The target is a bacterial antibiotic biosynthesis monooxygenase.

Target sequence: MIARLWRGWVRTTDRAAYVDYIERTGMAEYRRTPGNHGAWMLARDLEDGRTEIVTLSFWASRDAIRGFAGDDIERAVFYPDDDRYLVDRETTVTHYEVVADAG

Starting binder sequence: SSAYMPALRRVRRKAMDLVRRIRRMKAAGEDPAERDRLIPASMELIAEARAHLGGKAANEVRQLLNATFNEPQ

Backbone model:
């Protein structure tokens, strides 16, 4: 199992709208991709007026991730209104081998 | 399978229709209400492509539609 992690930042005043937008775009696509084993969107409001967003998703294999992200799985996947919301973003993603879990 | 080519033709036709609608919206000044209709329609086509044609086709549709949304005026 492989974890896929991405970070981006939005204005805190946009947090609710961004979450709704990603639920209708990226999160919906995760649910429809074979080999996705779950996805979470995490948020942390910072003191500078930004909110840090993390998307954390779990995948059966690198081949399953290719079915979502394309051949270069290290590149982040973006949607049409990301530039409206994101004031900063990772353009690459981090993958981790899942080596243990508490069930 | 015999269902693959009809699905491919259908998805391609719908993609061209969406490209035209997105371009028309952009030429008309990027109405937010039309944008709010076109993004979900794009997600539905990506899902249809994935379900009938697989992940590679879904990725190609997503990339095409995203590029169309981001075309310079």
């Amino acid at each position: 199992m492989i974890a896929r992690l991405w970070r981006g930042w939005v204005r805190t005043t946009d947090r609710a709208a961004y979450v709704d937008y990603i639920e209708r775009t990226g999160m919906a696509e995760y649910r429809r991709t074979p080999g996705n084993h779950g996805a979470w969107m995490l948020a942390r409001d910072l003191e500078d007026g930004r909110t840090e967003i993390v998307t954390l998703s779990f995948w059966a294999s690198r081949d399953a991730i290719r079915g979502f992200a394309g051949d270069d799985i290290e590149r982040a996947v973006f949607y049409p209104d990301d530039d409206r919301y994101l004031v900063d973003r990772e353009t690459t993603v981090t993958h981790y081998e899942v080596v243990a879990d508490a069930g | 399978s015999s269902a693959y080519m009809p699905a491919l033709r259908r998805v391609r036709r719908k993609a061209m229709d969406l490209v035209r609608r997105i371009r028309r919206m952009k030429a008309a000044g990027e109405d937010p209400a039309e944008r709010d209709r076109l993004i979900p329609a794009s997600m539905e086509l990506i899902a249809e492509a994935r379900a009938h044609l697989g992940g590679k086709a879904a990725n190609e549709v997503r990339q095409l539609l995203n590029a169309t949304f981001n075309e310079p005026q």

All structures and binding outcomes described here are computational predictions, and none has been measured.

## Mutant 1: Gly55Tyr

Gly55Tyr, in helix 3 of the binder, is predicted to bind far worse than the starting design, which remains the incumbent (the best design so far). The glycine only grazes target Gly67, and with tyrosine there is no reliable binding pose. Glycine has no side chain, so it may permit a close approach that an aromatic ring obstructs.

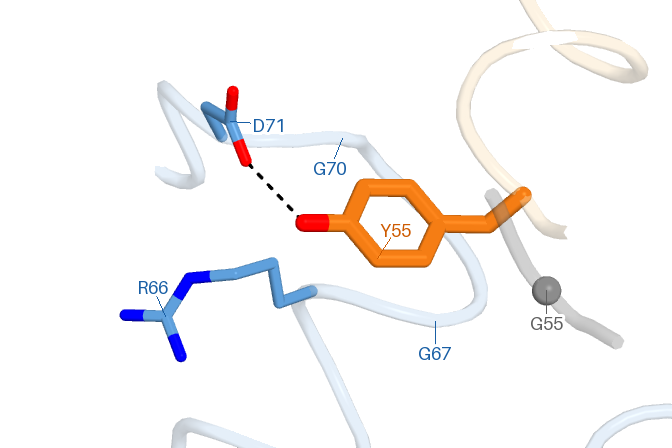
Gly55Tyr beside target Arg66, Gly67, Gly70 and Asp71, with the old residue gray, the new one orange and target residues blue. These views use one predicted model apiece and draw its polar contacts as dashes; the text goes by what most predictions agree on, which may be fewer bonds.

## Mutant 2: Ala58Leu

With Ala58Leu in helix 3, computed binding drops sharply. The alanine has no stable target contact, and leucine merely brushes target Gly67, Phe68 and Gly70. Binder Asn59 loses its hydrogen bond to the backbone of target Arg66, and contacts shift along helix 2, suggesting that the extra bulk changes how the binder sits.

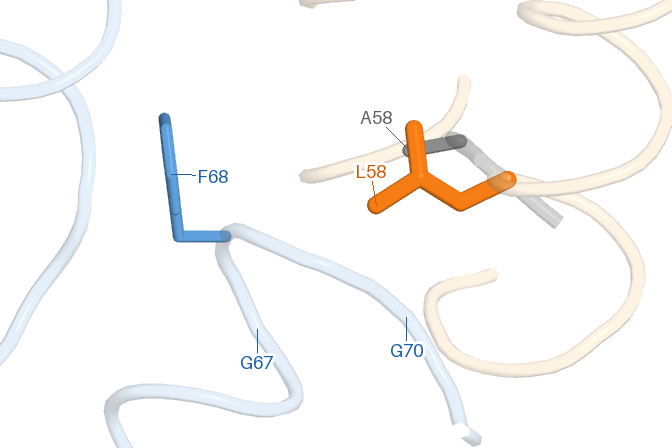
Ala58Leu near target Gly67, Phe68 and Gly70, with the old binder overlaid on the new pose.

## Mutant 3: Arg35Met, Met43Ser, Ala47Pro

Together, Arg35Met, Met43Ser and Ala47Pro are far inferior by the score. In the incumbent's helix 2, Arg35 forms a salt bridge with target Asp81, Met43 rests against target Thr25 and Tyr79, and Ala47 meets target Arg32. The mutant has no dependable pose. Lost charge, lost packing or a helix-breaking proline could each be responsible.

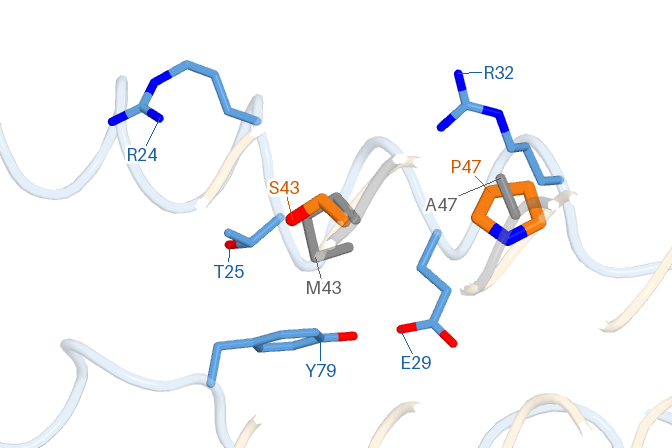
Met43Ser and Ala47Pro overlaid on the earlier pose, near target Thr25, Arg32 and Tyr79.

## Mutant 4: Ile46Phe, Arg62Tyr, Asn70His

The mutant carrying Ile46Phe, Arg62Tyr and Asn70His is predicted to bind much worse, and cannot be placed reliably. Binder Ile46 and Asn70 touch the target only lightly. Binder Arg62, however, pairs with target Glu29, hydrogen-bonds to the backbone of target Phe68, and lies against target Val77 and Tyr79. Losing that versatile side chain is a plausible cause, though it is not tested alone.

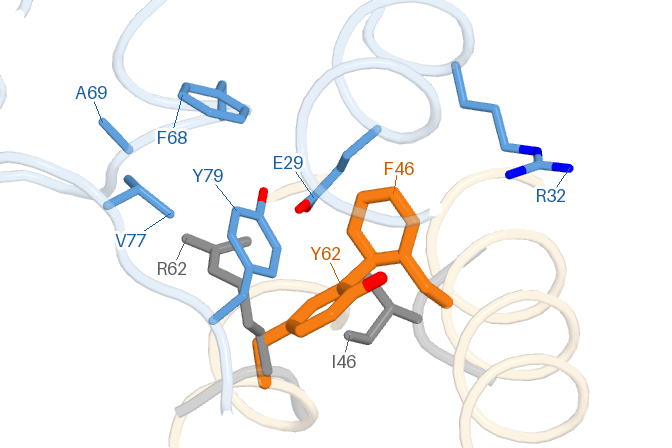
Arg62Tyr and Ile46Phe overlaid on the earlier pose, near target Glu29, Phe68, Val77 and Tyr79.

## Mutant 5: Gly55Ala

Gly55Ala lowers computed binding. The new methyl group presses on target Gly67, while binder Arg50 loses its packing against target Arg32. An added contact need not help: even a methyl may crowd surfaces that already lie close.

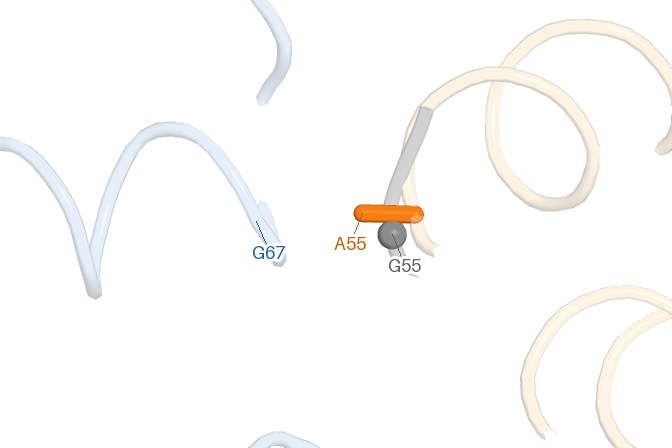
Gly55Ala beside target Gly67.

## Mutant 6: Ala15Leu, Glu30Pro, Lys56Asp

With Ala15Leu, Glu30Pro and Lys56Asp, the design is predicted to bind better, and all three pass into the new incumbent. Binder positions 15, in helix 1, and 30, in a loop, make no lasting target contact before or after. Lys56 makes none either, but Asp56 in helix 3 settles against target Gly70 and Asp71 and hydrogen-bonds to the latter's backbone. This foothold may outweigh the repulsion between the two aspartates, although the other substitutions could contribute through the fold.

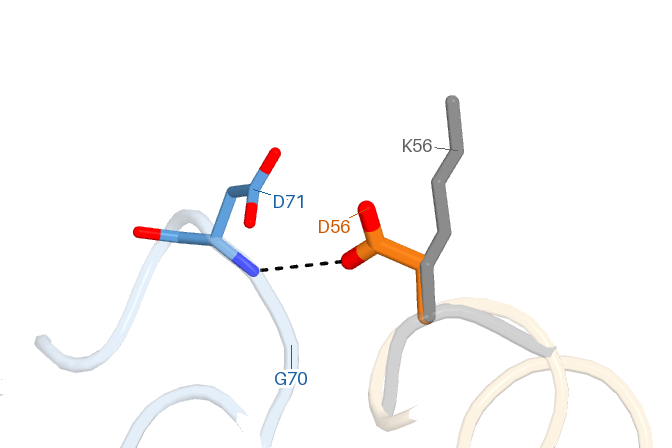
Lys56Asp beside target Gly70 and Asp71, with the old binder overlaid on the new pose.

## Mutant 7: Ser42Asn

Ser42Asn, in helix 2, scores far below the new incumbent. Both side chains only skim target Pro80. Binder Ile39 gains packing against target Tyr21 and Arg24, while binder Arg50 and Asp56 lose theirs against target Gly67 and Gly70, respectively. These mixed changes do not explain so large a drop.

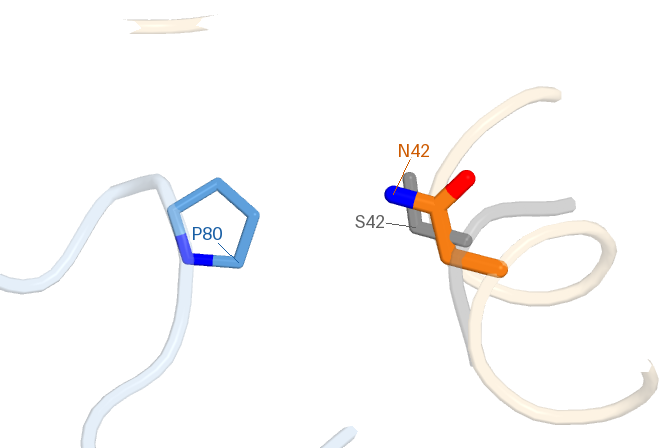
Ser42Asn beside target Pro80.

## Mutant 8: Glu44His, Gly55Tyr, Asn70Leu

Combining Glu44His, Gly55Tyr and Asn70Leu sends computed binding far down, and no trustworthy pose emerges. The substitutions remove the carboxylate that pairs with target Arg32 and the amide that hydrogen-bonds to target Asp83. Because Gly55Tyr alone is so damaging in the starting design, this says little about positions 44 and 70.

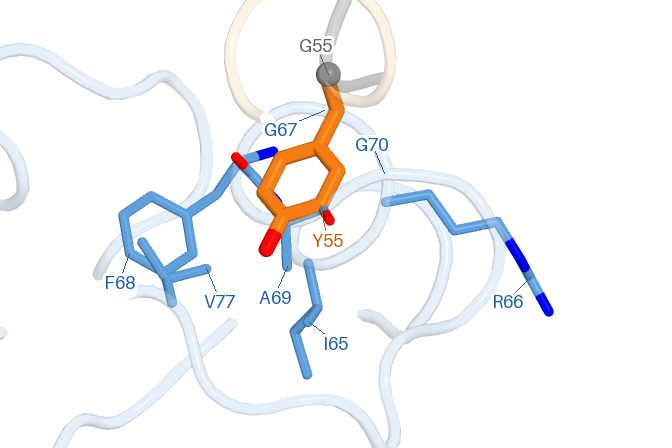
Gly55Tyr overlaid on the earlier pose, near target Ile65 through Gly70 and Val77.

## Mutant 9: Gln63Glu

Gln63Glu, in helix 3, is predicted to bind far worse. The glutamate turns a glancing contact with target Arg75 into a salt bridge. Meanwhile binder Leu65 loses its packing against target Pro80, and the hydrogen bond from binder Asn66 moves from the backbone of target Tyr79 to that of Phe78. The cause of the drop is unclear, but a new charge pair evidently guarantees no gain.

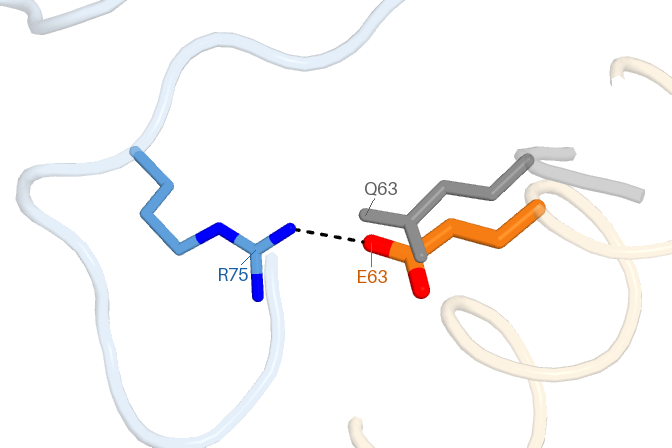
Gln63Glu beside target Arg75.

## Mutant 10: Gly55Ser

Gly55Ser is far inferior by the score. The incumbent's glycine lies lightly along target Arg66 through Gly70. Serine bears on target Gly67, and the salt bridge between binder Glu44 and target Arg32 disappears as helix 2 contacts rearrange. As with alanine, a small side chain seems enough to disturb the fit.

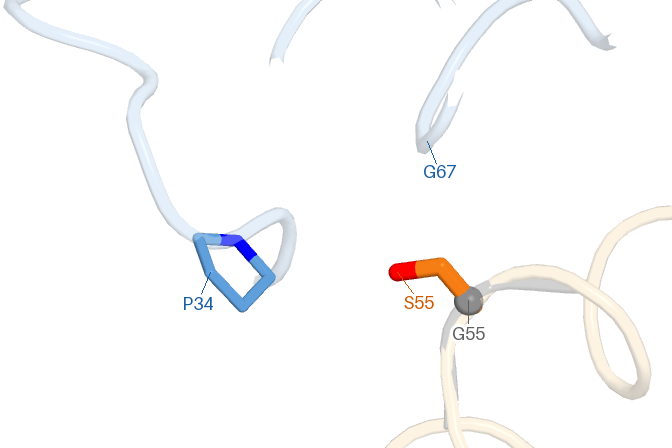
Gly55Ser with target Pro34 and Gly67, the old binder overlaid on the new pose.

## Mutant 11: Met43Ser, Arg62Asn, Gln63Trp

With Met43Ser, Arg62Asn and Gln63Trp, computed binding falls steeply and the pose becomes uncertain. Serine is probably too short to replace methionine against target Thr25 and Tyr79, and neutral asparagine cannot form arginine's salt bridge with target Glu29. Tryptophan also adds bulk near target Arg75. These effects cannot be separated.

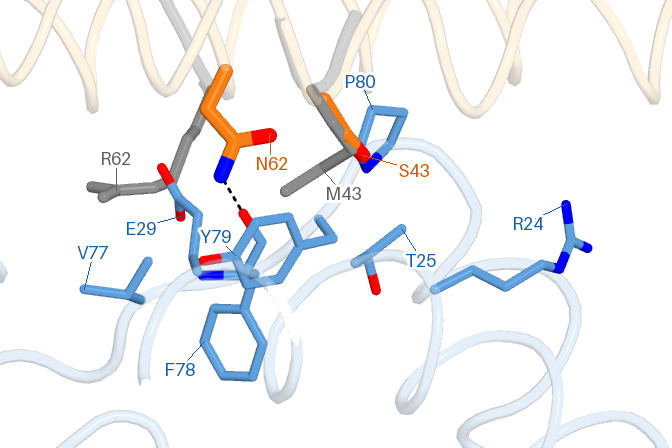
Arg62Asn and Met43Ser near target Thr25, Glu29, Val77 and Tyr79.

## Mutant 12: Ala47Glu, Asp56Ser, Phe69Tyr

Ala47Glu, Asp56Ser and Phe69Tyr together are predicted to bind much worse, with no convincing pose. They put a larger, charged group near target Arg32, remove the aspartate that engages target Gly70 and Asp71, and add a hydroxyl to the ring resting on target Pro80. The result fits a useful role for binder Asp56 without proving it.

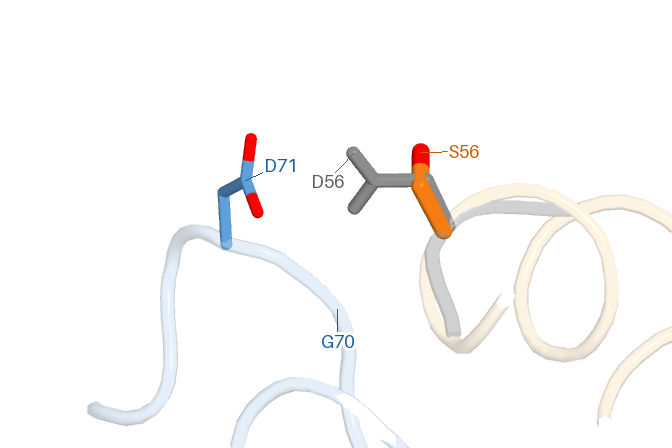
Asp56Ser overlaid on the earlier pose, beside target Gly70 and Asp71.

## Mutant 13: Asn59Gln

Asn59Gln, in helix 3, raises computed binding and joins the incumbent. The asparagine only brushes target Ala69, Arg75 and Val77. Glutamine carries the same amide one methylene farther out and hydrogen-bonds to the backbone of target Ala76, while binder Asn66 gains a hydrogen bond to target Asp83. The longer reach probably suits this loop, where backbone groups are available as partners.

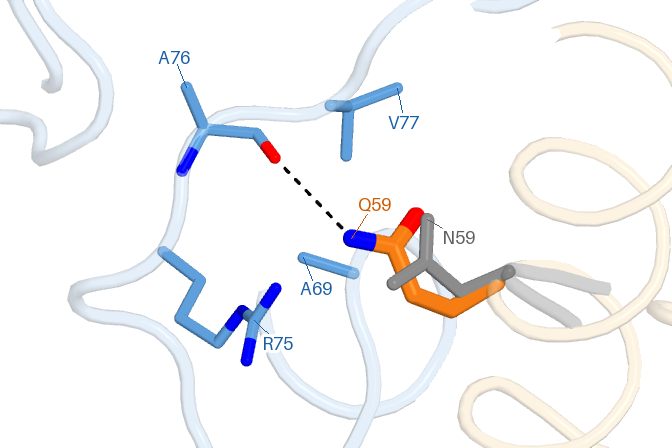
Asn59Gln among target Ala69, Arg75, Ala76 and Val77.

## Mutant 14: Arg50Val, Gln63Leu, Asn70Arg

The combination of Arg50Val, Gln63Leu and Asn70Arg is far inferior by the score. Binder Arg50 forms a salt bridge with target Glu29 and lies against target Gly67, whereas valine scarcely reaches either. Binder position 63 stays marginal, and Arg70 replaces a hydrogen bond to target Asp83 with a salt bridge. The loss at position 50 plausibly outweighs any gain at 70.

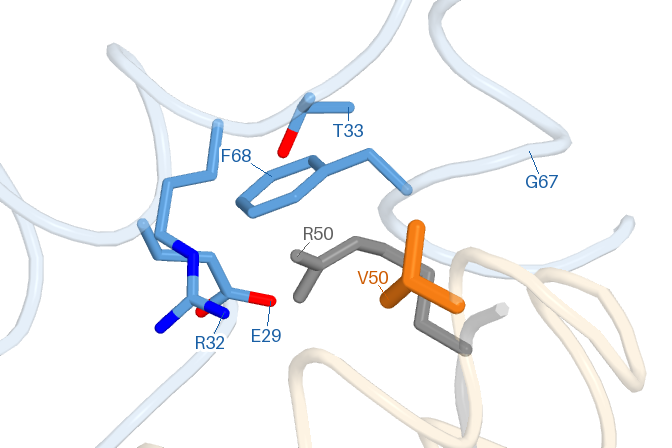
Arg50Val near target Glu29, Arg32, Thr33, Gly67 and Phe68.

## Mutant 15: Glu60Arg

Glu60Arg, in helix 3, is predicted to bind far worse. Neither side chain holds a target contact, so direct interactions offer no explanation. The charge reversal may act through its neighbors, since binder Gln59 loses its bond to target Ala76 and binder Leu65 no longer rests on target Pro80.

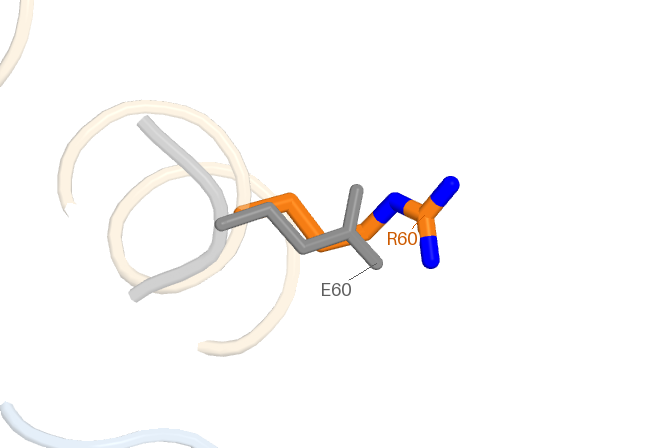
Glu60Arg, with no target residue close enough to draw.

## Mutant 16: Ala58Leu

Ala58Leu, now made in the current incumbent, again lowers computed binding greatly. Leucine sits against target Phe68, which alanine only grazes, but binder Arg50, Asp56 and Gln59 lose contacts with target Gly67, Gly70 and Ala76, respectively. In both backgrounds, the larger side chain appears to displace its neighbors.

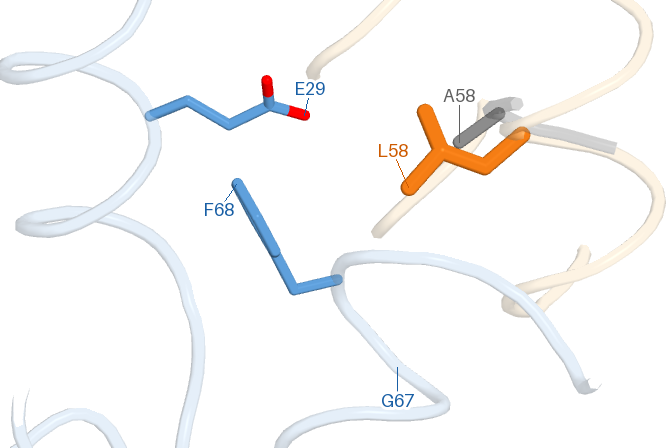
Ala58Leu near target Glu29, Gly67 and Phe68.

## Mutant 17: Pro30Asp, Ser42Asn, Leu64Lys

The mutant with Pro30Asp, Ser42Asn and Leu64Lys is superior by the score and becomes the incumbent. Where proline has no stable contact, binder Asp30 forms a salt bridge with target Arg84, and binder Asp36 gains another with target Arg24. Binder position 64 stays off the interface, and Asn42 only skims target Pro80.

The new charge pairs may explain the gain, which comes despite losing the bond from binder Gln59 to target Ala76. Ser42Asn is strongly unfavorable alone in mutant 7, so its cost here is either offset or changed by context.

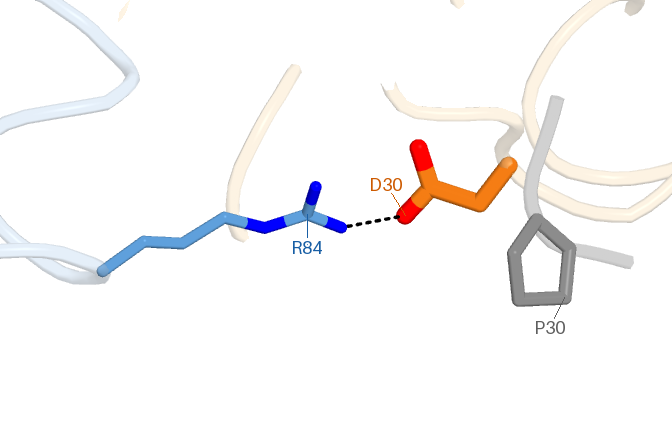
Pro30Asp beside target Arg84.

## Mutant 18: Gly55Pro

Gly55Pro is predicted to bind much worse. Proline presses against target Gly67, which glycine only brushes, and binder Arg50 loses its packing with target Thr33 and Gly67. Proline also restricts the backbone, but crowding is the simpler inference because it fits tyrosine, alanine and serine too.

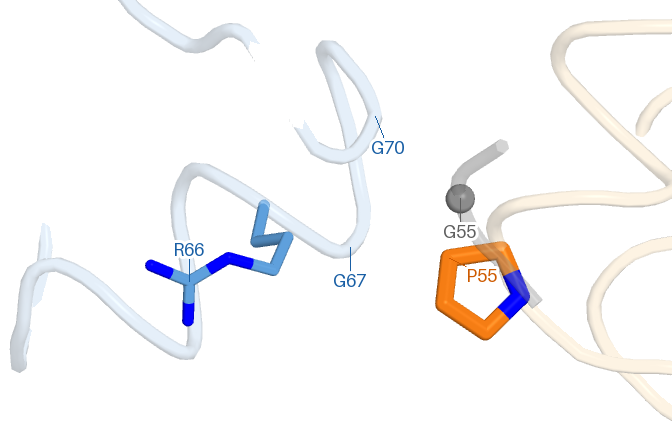
Gly55Pro beside target Arg66, Gly67 and Gly70.

## Mutant 19: Asp30Asn, Arg35Met, Glu44Asp

With Asp30Asn, Arg35Met and Glu44Asp, computed binding goes down sharply. Binder Asp44 preserves the salt bridge to target Arg32, but the neutral Asn30 and Met35 give up those to target Arg84 and Asp81. Losing these neighboring charge pairs is the likeliest cause, though their separate shares are unknown.

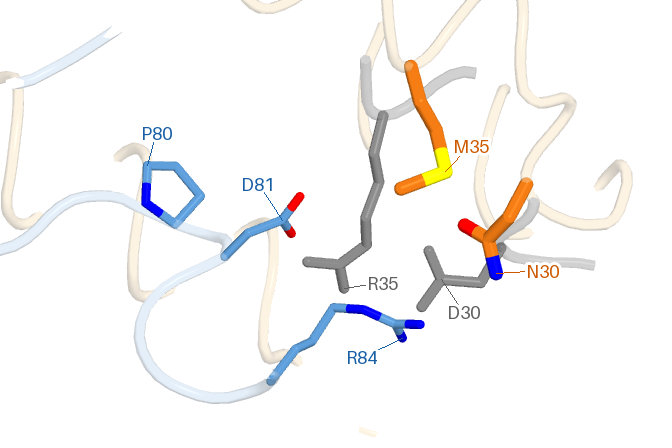
Arg35Met and Asp30Asn near target Pro80, Asp81 and Arg84.

## The resulting design

Mutant 17 is the best design overall and is predicted to bind far better than the start, with a confidently modelled interface. Its net substitutions are Ala15Leu, Glu30Asp, Ser42Asn, Lys56Asp, Asn59Gln and Leu64Lys.

Final binder sequence: SSAYMPALRRVRRKLMDLVRRIRRMKAAGDDPAERDRLIPANMELIAEARAHLGGDAAQEVRQKLNATFNEPQ

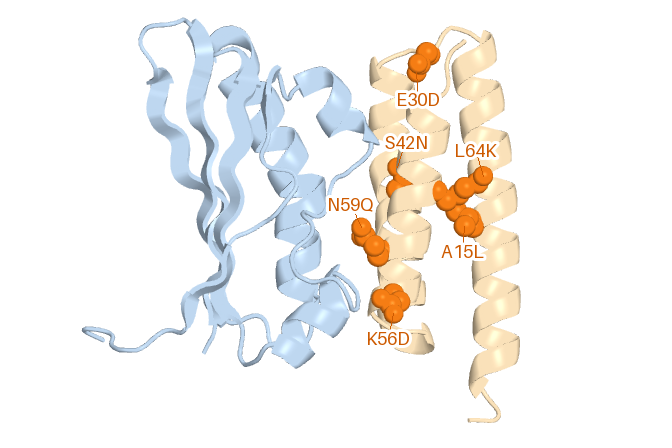
The final complex, with the target pale blue, the binder pale orange and side chains that differ from the start as orange spheres.

## What this target wants

The predictions favor a binder that matches the target's charges around a small nonpolar patch. Long, positive binder side chains meet the target's acids: Arg50 and Arg62 reach target Glu29, and Arg35 reaches target Asp81. Acidic binder Asp30, Asp36 and Glu44 pair with target Arg84, Arg24 and Arg32, respectively. Hydrophobic binder residues supply packing, with Ile39 against target Tyr21 and Arg24, Met43 against target Thr25 and Tyr79, and Phe69 against target Pro80.

Along the target's loops, the predictions favor polar side chains that can bond to backbone, as binder Asp56, Asn66 and Asn70 do. Most of these preferences rest on modelled contacts and grouped substitutions. Only Asn59Gln improves computed binding as a lone change, and its hydrogen bond does not persist in the final model.

The predictions disfavor any tested replacement of binder Gly55, leucine in place of Ala58, the charge changes Glu60Arg and Gln63Glu, and combinations that remove the interface arginines. Above all, they favor keeping helix 3 small where it passes target Gly67, with glycine at 55 and alanine at 58.